# Side-chain swaps at an antibody Fv interface with uS19c

The target was small ribosomal subunit protein uS19c from the Heliantheae alliance.

Target sequence: MAPLINRFPFVANHLKRMITKLNANDEKHVIKSWSRASMIIPEMVGHRIAIHNGKKHRPIQIKDAMVGHKLGEFALTRARKPQKQQNVKKPGKKK

Starting Fv, with heavy (H:) and light (L:) chains each numbered sequentially: VH: QVQLVQSGAEVKKPGSSVKVSCKASGGSFSDAVINWVRQAPGQGLEWMGGIDPKYGTANYAQKFQGRVTITADKSTSTAYMELSSLRSEDTAVYYCARTPLTENPLSQYMDVWGQGTTVTVSS VL: QSVLTQPPSASGTPGQRVTISCSGSSSNFRGLLVNWYQQLPGTAPKLLIYDSNKRASGVPDRFSGSKSGTSASLAISGLQSEDEADYYCAAPNFLLKSLVFGGGIKLTVL

Predicted starting complex, target first:
């Protein structure tokens, strides 16, 4: 049986507070975070979040396709040249 | 087939509490979230809260925070909703409803509903 | 605060196609999965459409759901008198770990 994962996801409290404040004011400020384990939720779409990759905060623009993934999936420790397709994993992988 | 069977109608006085039960049968109690939704006469549906029986974790709507307590007993496959400090505007039909666990973290639908429990708070 | 807005009523005649709408706040709504519930008079609600566009078990294919931008829609083709009911959209709020219903729409079949 595949894992059941649609329980309400983990989101760090500082991210919840910042996203709540910015959405209430219709503002788009870059949010710094160390929380690689936080799940990207729909309320984050359109914001820029700078995730610490072990060396520095690397900003990413949150897009619809990222929802359901963890922030850490987009915080690479080494920059690479852009590729044709991004290697974004979908939630609920089977097997 | 999963079924949710609720406790019977209640008549209560203002200031008292009510505890409604919701017994699950025909499926896994621990593989779903049990929600509580109410509907005042002539009004729409209003989510009150829900519980994950596996971990005992409950979430509540802000409107009911501090007045509602949702619990679950895995040994009897029964969820409970207790609403305290009752007022006449708490007169409503109270439903339990199941959100099944799935592979999609964004999926939060209620596929099975109880028959409803009428709670009347006399003024 | 997240709010789902539905018109209070709609009507149609048998055989027609009716579209029922549900609107949310702009940036959040685009990523949400919207669910639709039918409530016949005097009965408990019943799931019609889940995850925006999937029909629940036993629901005829004349019911369909869609979502774009800040709006979700429930379409009922081949309208029948038994479709006269209240219809609710619903979606989660992941910041508050809650579920939110629209105000409901009473569909009258003339």
């Amino acid at each position: 049986m595949a894992p059941l994962i649609n329980r309400f996801p983990f989101v760090a409290n500082h991210l919840k507070r910042m996203i709540t404040k910015l959405n209430a004011n219709d503002e788009k400020h870059v949010i710094k975070s160390w929380s690689r384990a936080s799940m990207i939720i729909p309320e984050m779409v359109g914001h820029r979040i700078a995730i610490h990759n072990g060396k520095k905060h690397r900003p990413i623009q949150i897009k619809d396709a990222m929802v359901g993934h963890k922030l850490g999936e987009f915080a690479l420790t080494r920059a690479r040249k852009p590729q044709k397709q991004q290697n974004v994993k979908k939630p609920g992988k089977k097997k | 087939q999963v079924q949710l069977v609720q406790s019977g109608a209640e008549v209560k006085k203002p200031g008292s509490s009510v505890k409604v039960s919701c017994k699950a049968s025909g499926g896994s109690f621990s593989d779903a979230v049990i929600n509580w939704v109410r509907q005042a006469p002539g009004q729409g549906l209003e989510w009150m809260g829900g519980i994950d029986p596996k971990y005992g974790t409950a979430n509540y709507a802000q409107k009911f925070q501090g007045r509602v307590t949702i619990t679950a007993d895995k040994s009897t496959s029964t969820a409970y909703m207790e609403l305290s400090s009752l007022r006449s505007e708490d007169t409503a039909v109270y439903y339990c409803a199941r959100t099944p666990l799935t592979e999609n973290p964004l999926s939060q639908y209620m596929d099975v509903w109880g028959q409803g429990t009428t709670v009347t708070v006399s003024s | 605060q997240s709010v789902l807005t539905q018109p209070p009523s709609a009507s149609g005649t048998p055989g027609q196609r009716v579209t029922i709408s549900c609107s949310g706040s702009s940036s959040n709504f685009r990523g949400l999965l919207v669910n639709w519930y039918q409530q016949l008079p005097g009965t408990a609600p019943k799931l019609l459409i889940y995850d925006s566009n999937k029909r629940a078990s036993g629901v005829p294919d004349r019911f369909s759901g869609s979502k774009s931008g800040t709006s979700a829609s429930l379409a009922i083709s081949g309208l029948q008198s038994e479709d006269e009911a209240d219809y609710y959209c619903a979606a989660p709020n992941f910041l508050l770990k809650s579920l939110v219903f629209g105000g409901g729409i009473k569909l009258t079949v003339l």

All structures and binding changes described here were predicted by computation, and none was measured.

## The CDR3 and CDR1 loops

Swapping L:proline 92 to glutamine in CDR-L3 reduced predicted binding. The proline had only grazed target Phe8, and the glutamine made no lasting contact. Target Phe8 lost its packing with H:Gln108 and L:Phe94 and met H:Asn59 instead, suggesting that the rigid proline mattered by shaping its surroundings.

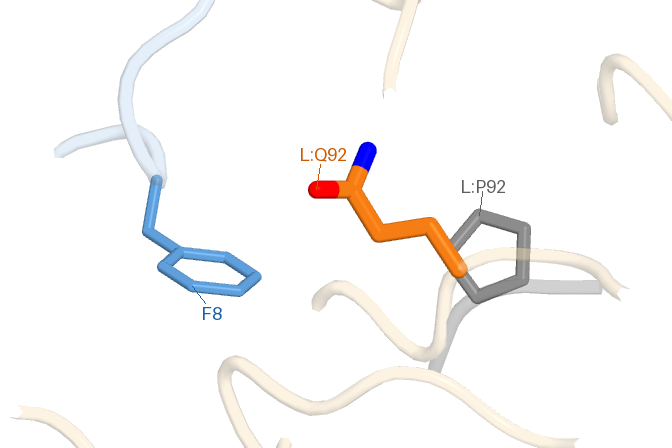
L:proline 92 to glutamine near target Phe8, with the old side chain gray, the new one orange and the target blue. Throughout, dashed lines are the polar contacts of just the one model drawn; the discussion ignores those that don't recur across predictions.

H:threonine 102 to glutamate, in CDR-H3, was predicted to be neutral. The threonine had hydrogen-bonded to target Ile5 and Asn6, whereas the glutamate held no stable contact. The Fv repositioned, and new contacts from H:Val33 and H:Gln108 to target Arg7 may have offset the losses.

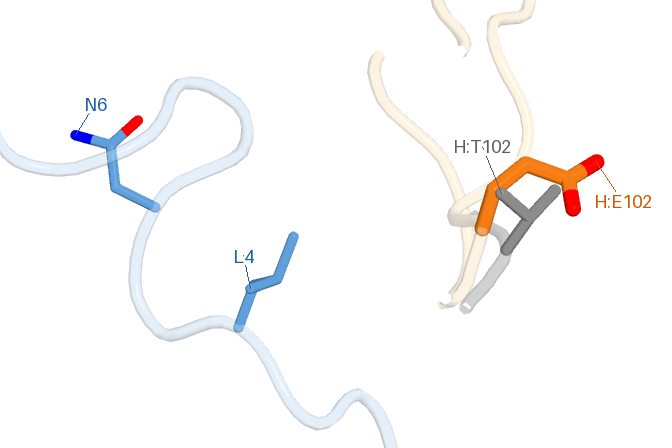
H:threonine 102 to glutamate, with target Leu4 and Asn6.

A mutant combining H:serine 30 to alanine and L:serine 27 to methionine, both in CDR1 loops, left predicted binding unchanged. H:Ala30 skimmed target Arg7 as the serine had, while L:Met27 gave up a marginal contact with target Val45. Both positions appeared peripheral.

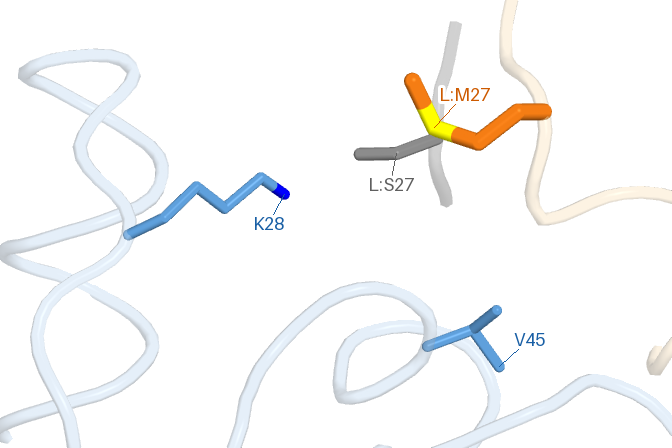
L:serine 27 to methionine, with target Lys28 and Val45.

Pairing L:asparagine 28 to arginine in CDR-L1 with L:phenylalanine 94 to tryptophan in CDR-L3 gave neither a predicted gain nor a loss. L:Arg28 stayed against target Glu43 and also reached Asn23. L:Trp94 kept the phenylalanine's packing with target Phe8, Pro9, Ile41 and Pro42 and extended it to Glu43. This largely nonpolar patch seemed to accept a bigger ring, although CDR-H3 lost contacts with target Asn6 and Met39.

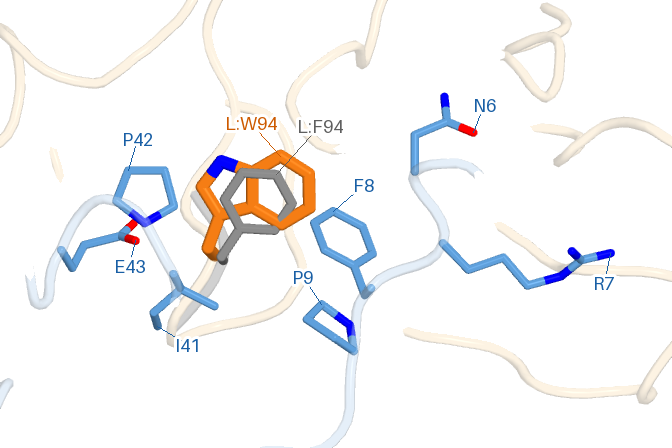
L:phenylalanine 94 to tryptophan, with target Phe8, Pro9, Ile41, Pro42 and Glu43.

The CDR-H3 swap H:leucine 101 to arginine ranked level in the prediction with the incumbent, still the starting design. The leucine had lain against target Leu4 and Arg7, and the arginine retained only Leu4. Hydrogen bonds from H:Thr102 and H:Gln108 to target Asn6 were also lost, and the contacts did not explain why this cost nothing.

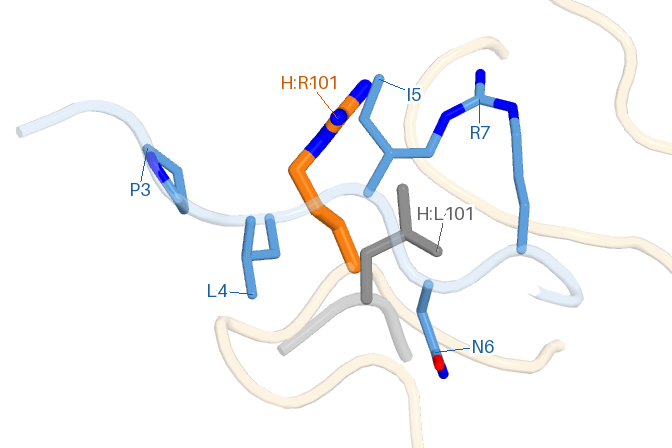
H:leucine 101 to arginine, with target Pro3 through Arg7.

Predicted binding was also unchanged by L:arginine 30 to glutamate in CDR-L1. The arginine had rested against target Asp64, so the swap brought two negative charges together. The Fv settled differently, with H:Pro105 reaching target Pro9, which may have compensated for the expected repulsion.

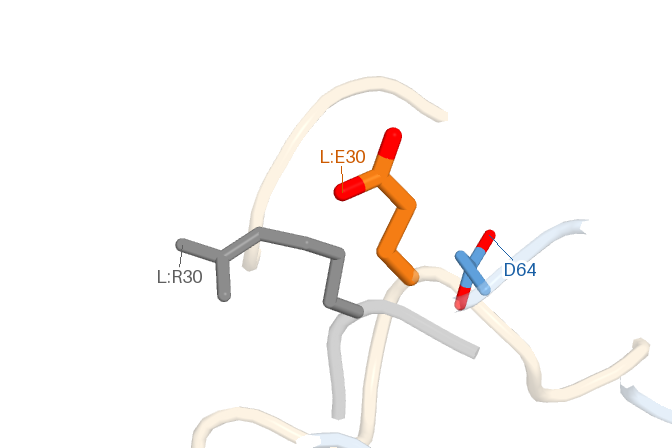
L:arginine 30 to glutamate, with target Asp64.

## CDR-L3 at the target helix and CDR-H2 at target Arg7

With L:leucine 95 to asparagine, the design came out behind in the prediction. The leucine had nestled among target Lys16 and Ile19, both helical, and Ile41 and Glu43. The asparagine kept these neighbours and added hydrogen bonds to target Lys16, Thr20 and Glu43. Those bonds probably failed to repay the cost of stripping water from an amide at a site suited to hydrocarbon.

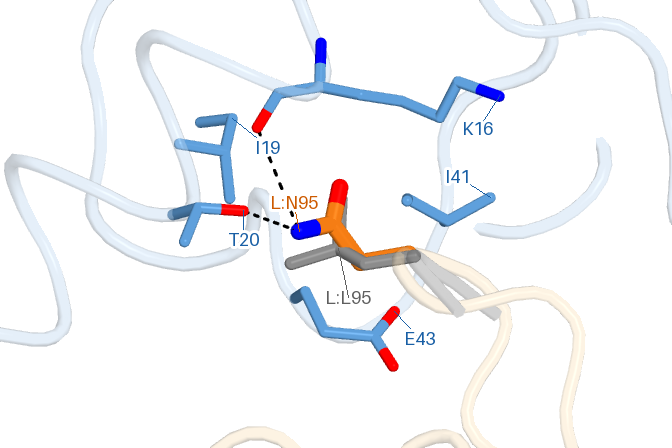
L:leucine 95 to asparagine, with target Lys16, Ile19, Thr20, Ile41 and Glu43.

H:tyrosine 55 to glutamine, in CDR-H2, made no appreciable difference to predicted binding. The glutamine lay along target Arg7 as the tyrosine had, so this contact apparently did not need an aromatic ring.

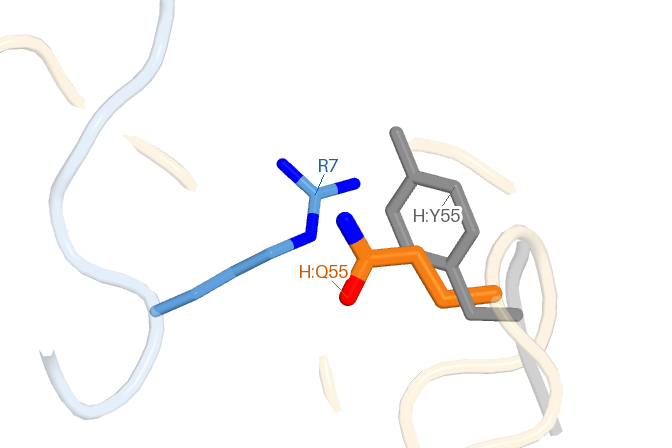
H:tyrosine 55 to glutamine, with target Arg7.

Changing L:leucine 95 to serine produced a predicted loss. The leucine's packing with target Lys16, Ile19, Ile41 and Glu43 disappeared, and the serine offered only a backbone hydrogen bond to Glu43. Together with the asparagine mutant, this pointed to a need for nonpolar bulk.

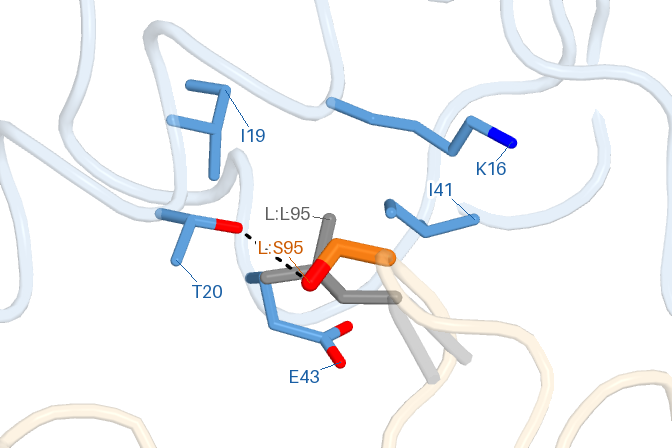
L:leucine 95 to serine, with target Lys16, Ile19, Thr20, Ile41 and Glu43.

The CDR-H2 swap H:aspartate 52 to asparagine was neutral in the prediction. It traded a salt bridge with target Arg7 for a hydrogen bond to the backbone of target Ile5. The Fv moved, and target Arg7 found new partners in H:Val33 and H:Asn35, suggesting that this target loop could be held in several comparable ways.

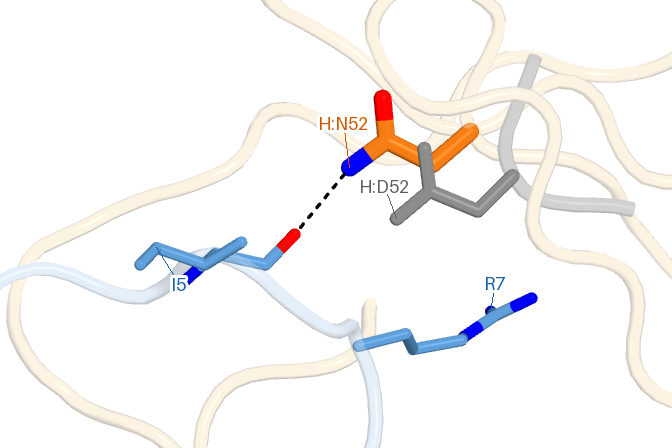
H:aspartate 52 to asparagine, with target Ile5 and Arg7.

## CDR-H3 at the target's N-terminus

H:glutamate 103 to phenylalanine left predicted binding where it had been. The glutamate had brushed target Ala2, Pro3 and Ile5, while the ring made fuller contact with Ile5. That nonpolar contact may have been cancelled out as H:Thr102 lost its backbone hydrogen bond to target Ile5 and H:Leu101 parted from target Arg7.

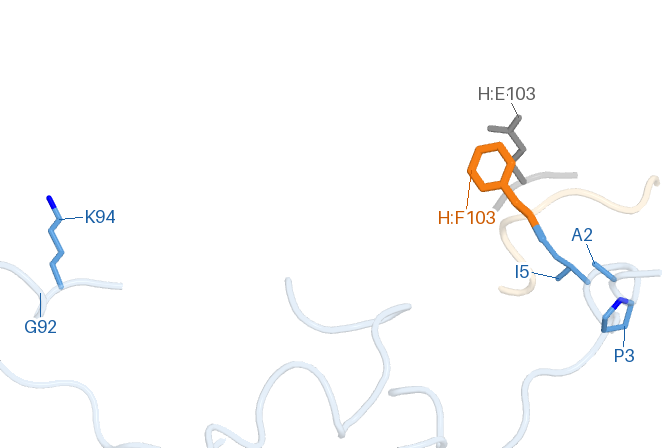
H:glutamate 103 to phenylalanine, with target Ala2, Pro3, Ile5, Gly92 and Lys94.

## The light chain around target Phe8 and Pro42

Swapping L:phenylalanine 94 to aspartate sharply reduced predicted binding. The ring had bridged two stretches of the target, touching Phe8 and Pro9 in one and Ile41 and Pro42 in the other. The mutant could not be placed reliably on the target, so its contacts were unknown. A short, charged side chain was presumably a poor match for this hydrophobic patch.

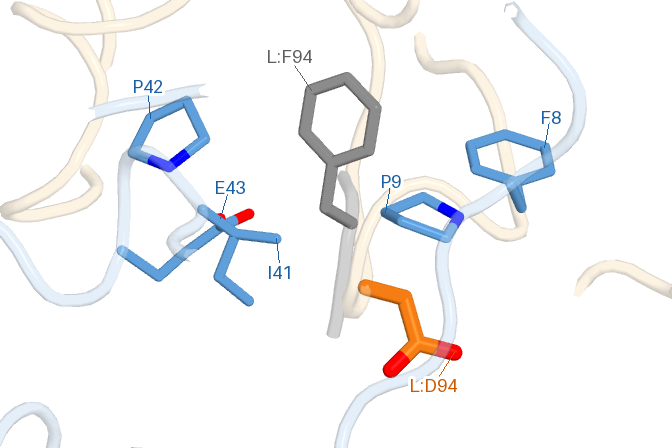
L:phenylalanine 94 to aspartate, overlaid on the incumbent's pose, with target Phe8, Pro9, Ile41, Pro42 and Glu43.

Swapping L:leucine 32 to tyrosine in CDR-L1 improved predicted binding, and this mutant became the incumbent. The leucine had touched only target Pro42. The tyrosine lay against both Pro42 and Glu43 of the target and hydrogen-bonded to the latter, which also gained packing from L:Phe94. A ring bearing a hydroxyl plausibly suited a proline beside a carboxylate, outweighing some lost heavy-chain contacts with target Asn6 and Arg7.

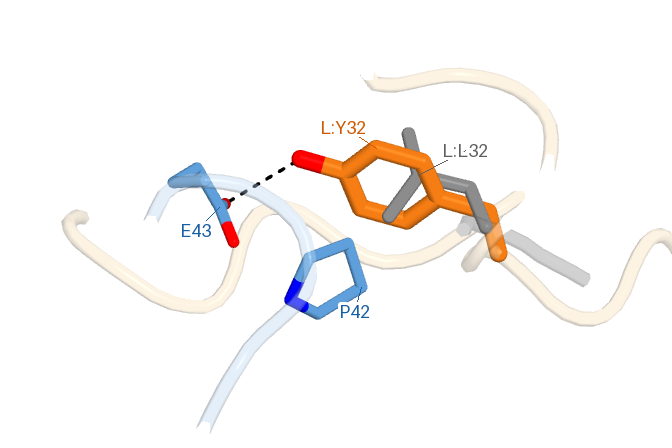
L:leucine 32 to tyrosine, with target Pro42 and Glu43.

On that background, L:lysine 97 to valine in CDR-L3 brought a predicted gain and was carried forward. The lysine had contacted target Phe8 but held its positive charge near target Lys16. The valine kept Phe8 and added target Ile5, while H:Val33, H:Tyr55 and H:Asn59 picked up target Asn6, Pro3 and Ile5, respectively. Relief of repulsion and extra packing may both have contributed.

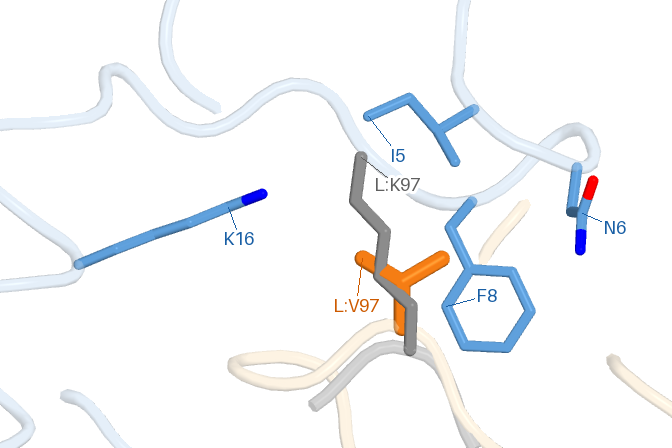
L:lysine 97 to valine, with target Ile5, Asn6, Phe8 and Lys16.

L:proline 92 to isoleucine was predicted to be strongly deleterious. In the incumbent, the proline now sat against target Phe8, but the isoleucine met target Pro9 instead. The Fv was displaced and lost the heavy-chain contacts it had just acquired. Since polar and nonpolar replacements had both fallen behind, the proline's compact ring or its constraint on the backbone was probably what mattered.

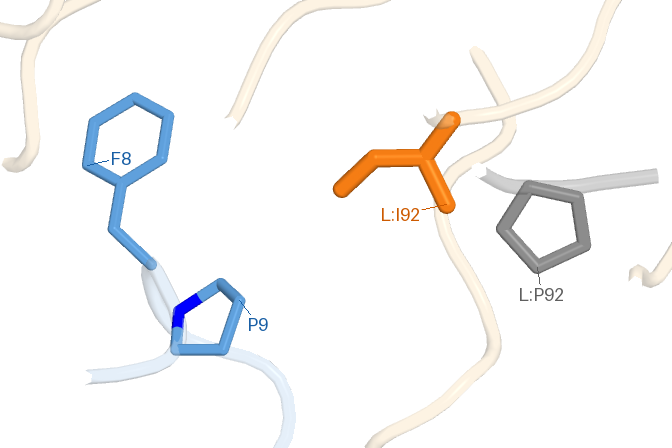
L:proline 92 to isoleucine, with target Phe8 and Pro9.

A mutant carrying L:glycine 31 to alanine and L:valine 97 to methionine came out ahead in the prediction and replaced the incumbent. In CDR-L1, the glycine had only skirted target Pro42 and Val67, whereas the alanine settled against Pro42. The longer, more flexible methionine kept the valine's contacts with target Ile5 and Phe8, although L:Pro92 no longer packed against Phe8. A closer nonpolar fit at either site could explain the gain, as neither swap was tested alone.

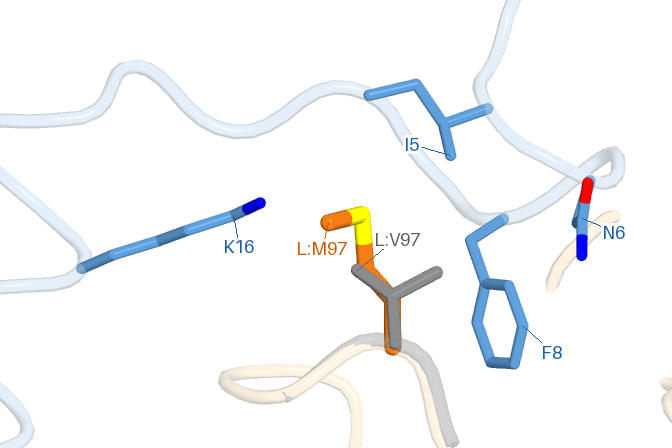
L:valine 97 to methionine, with target Ile5, Asn6, Phe8 and Lys16.

Combining L:alanine 31 to leucine with L:phenylalanine 94 to histidine left predicted binding unchanged, and the incumbent stayed. The leucine reached beyond target Pro42 to Val45 and Asp64. The histidine lost target Phe8 but kept the ring's other contacts and added a hydrogen bond to target Glu43. Elsewhere, H:Leu106 came away from target Met39 and Val67, so gains and losses may have balanced.

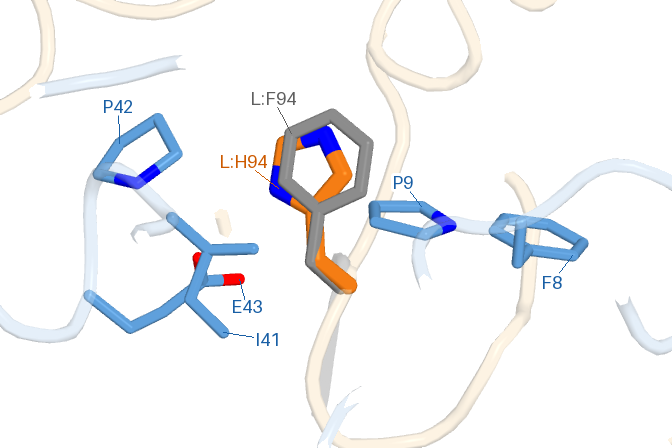
L:phenylalanine 94 to histidine, with target Phe8, Pro9, Ile41, Pro42 and Glu43.

## The interface as a whole

The best design carried L:glycine 31 to alanine, L:leucine 32 to tyrosine and L:lysine 97 to methionine. It ranked far higher than the starting Fv in predicted binding, and its interface was modelled with confidence.

Final sequence: VH: QVQLVQSGAEVKKPGSSVKVSCKASGGSFSDAVINWVRQAPGQGLEWMGGIDPKYGTANYAQKFQGRVTITADKSTSTAYMELSSLRSEDTAVYYCARTPLTENPLSQYMDVWGQGTTVTVSS VL: QSVLTQPPSASGTPGQRVTISCSGSSSNFRAYLVNWYQQLPGTAPKLLIYDSNKRASGVPDRFSGSKSGTSASLAISGLQSEDEADYYCAAPNFLLMSLVFGGGIKLTVL

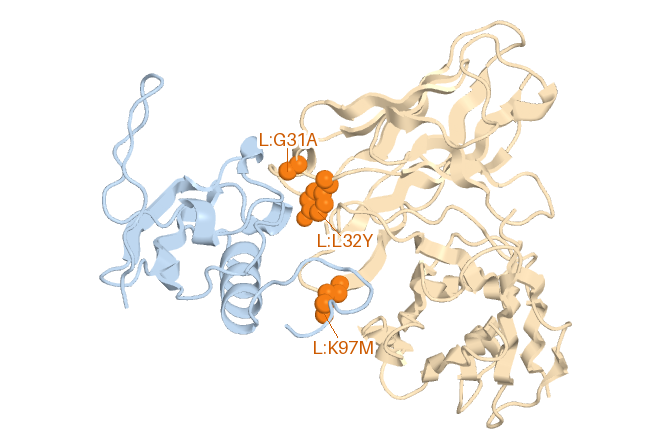
The final complex, with the target pale blue, the Fv pale orange and the side chains that differ from the start as orange spheres.

The predictions favored a largely nonpolar CDR-L3 against the target patch formed by Phe8, Pro9, Ile41 and Pro42 and the nearby helix. They favored a ring at L:94, where tryptophan and histidine could each replace phenylalanine within a double mutant, and the hydrophobic bulk of leucine at L:95, beside target Ile19. Proline was preferred at L:92, and an uncharged, hydrophobic side chain at L:97, facing target Ile5 and Phe8. In CDR-L1, tyrosine at L:32 suited target Pro42 and Glu43, while alanine at L:31 had support only alongside L:Met97.

The heavy chain held the target's N-terminal loop, but every swap tried there was predicted to be neutral. The choices the predictions disfavored all lay in CDR-L3: aspartate at L:94, replacement of L:Pro92, a positive charge at L:97 near target Lys16, and small polar residues at L:95, even when they added hydrogen bonds.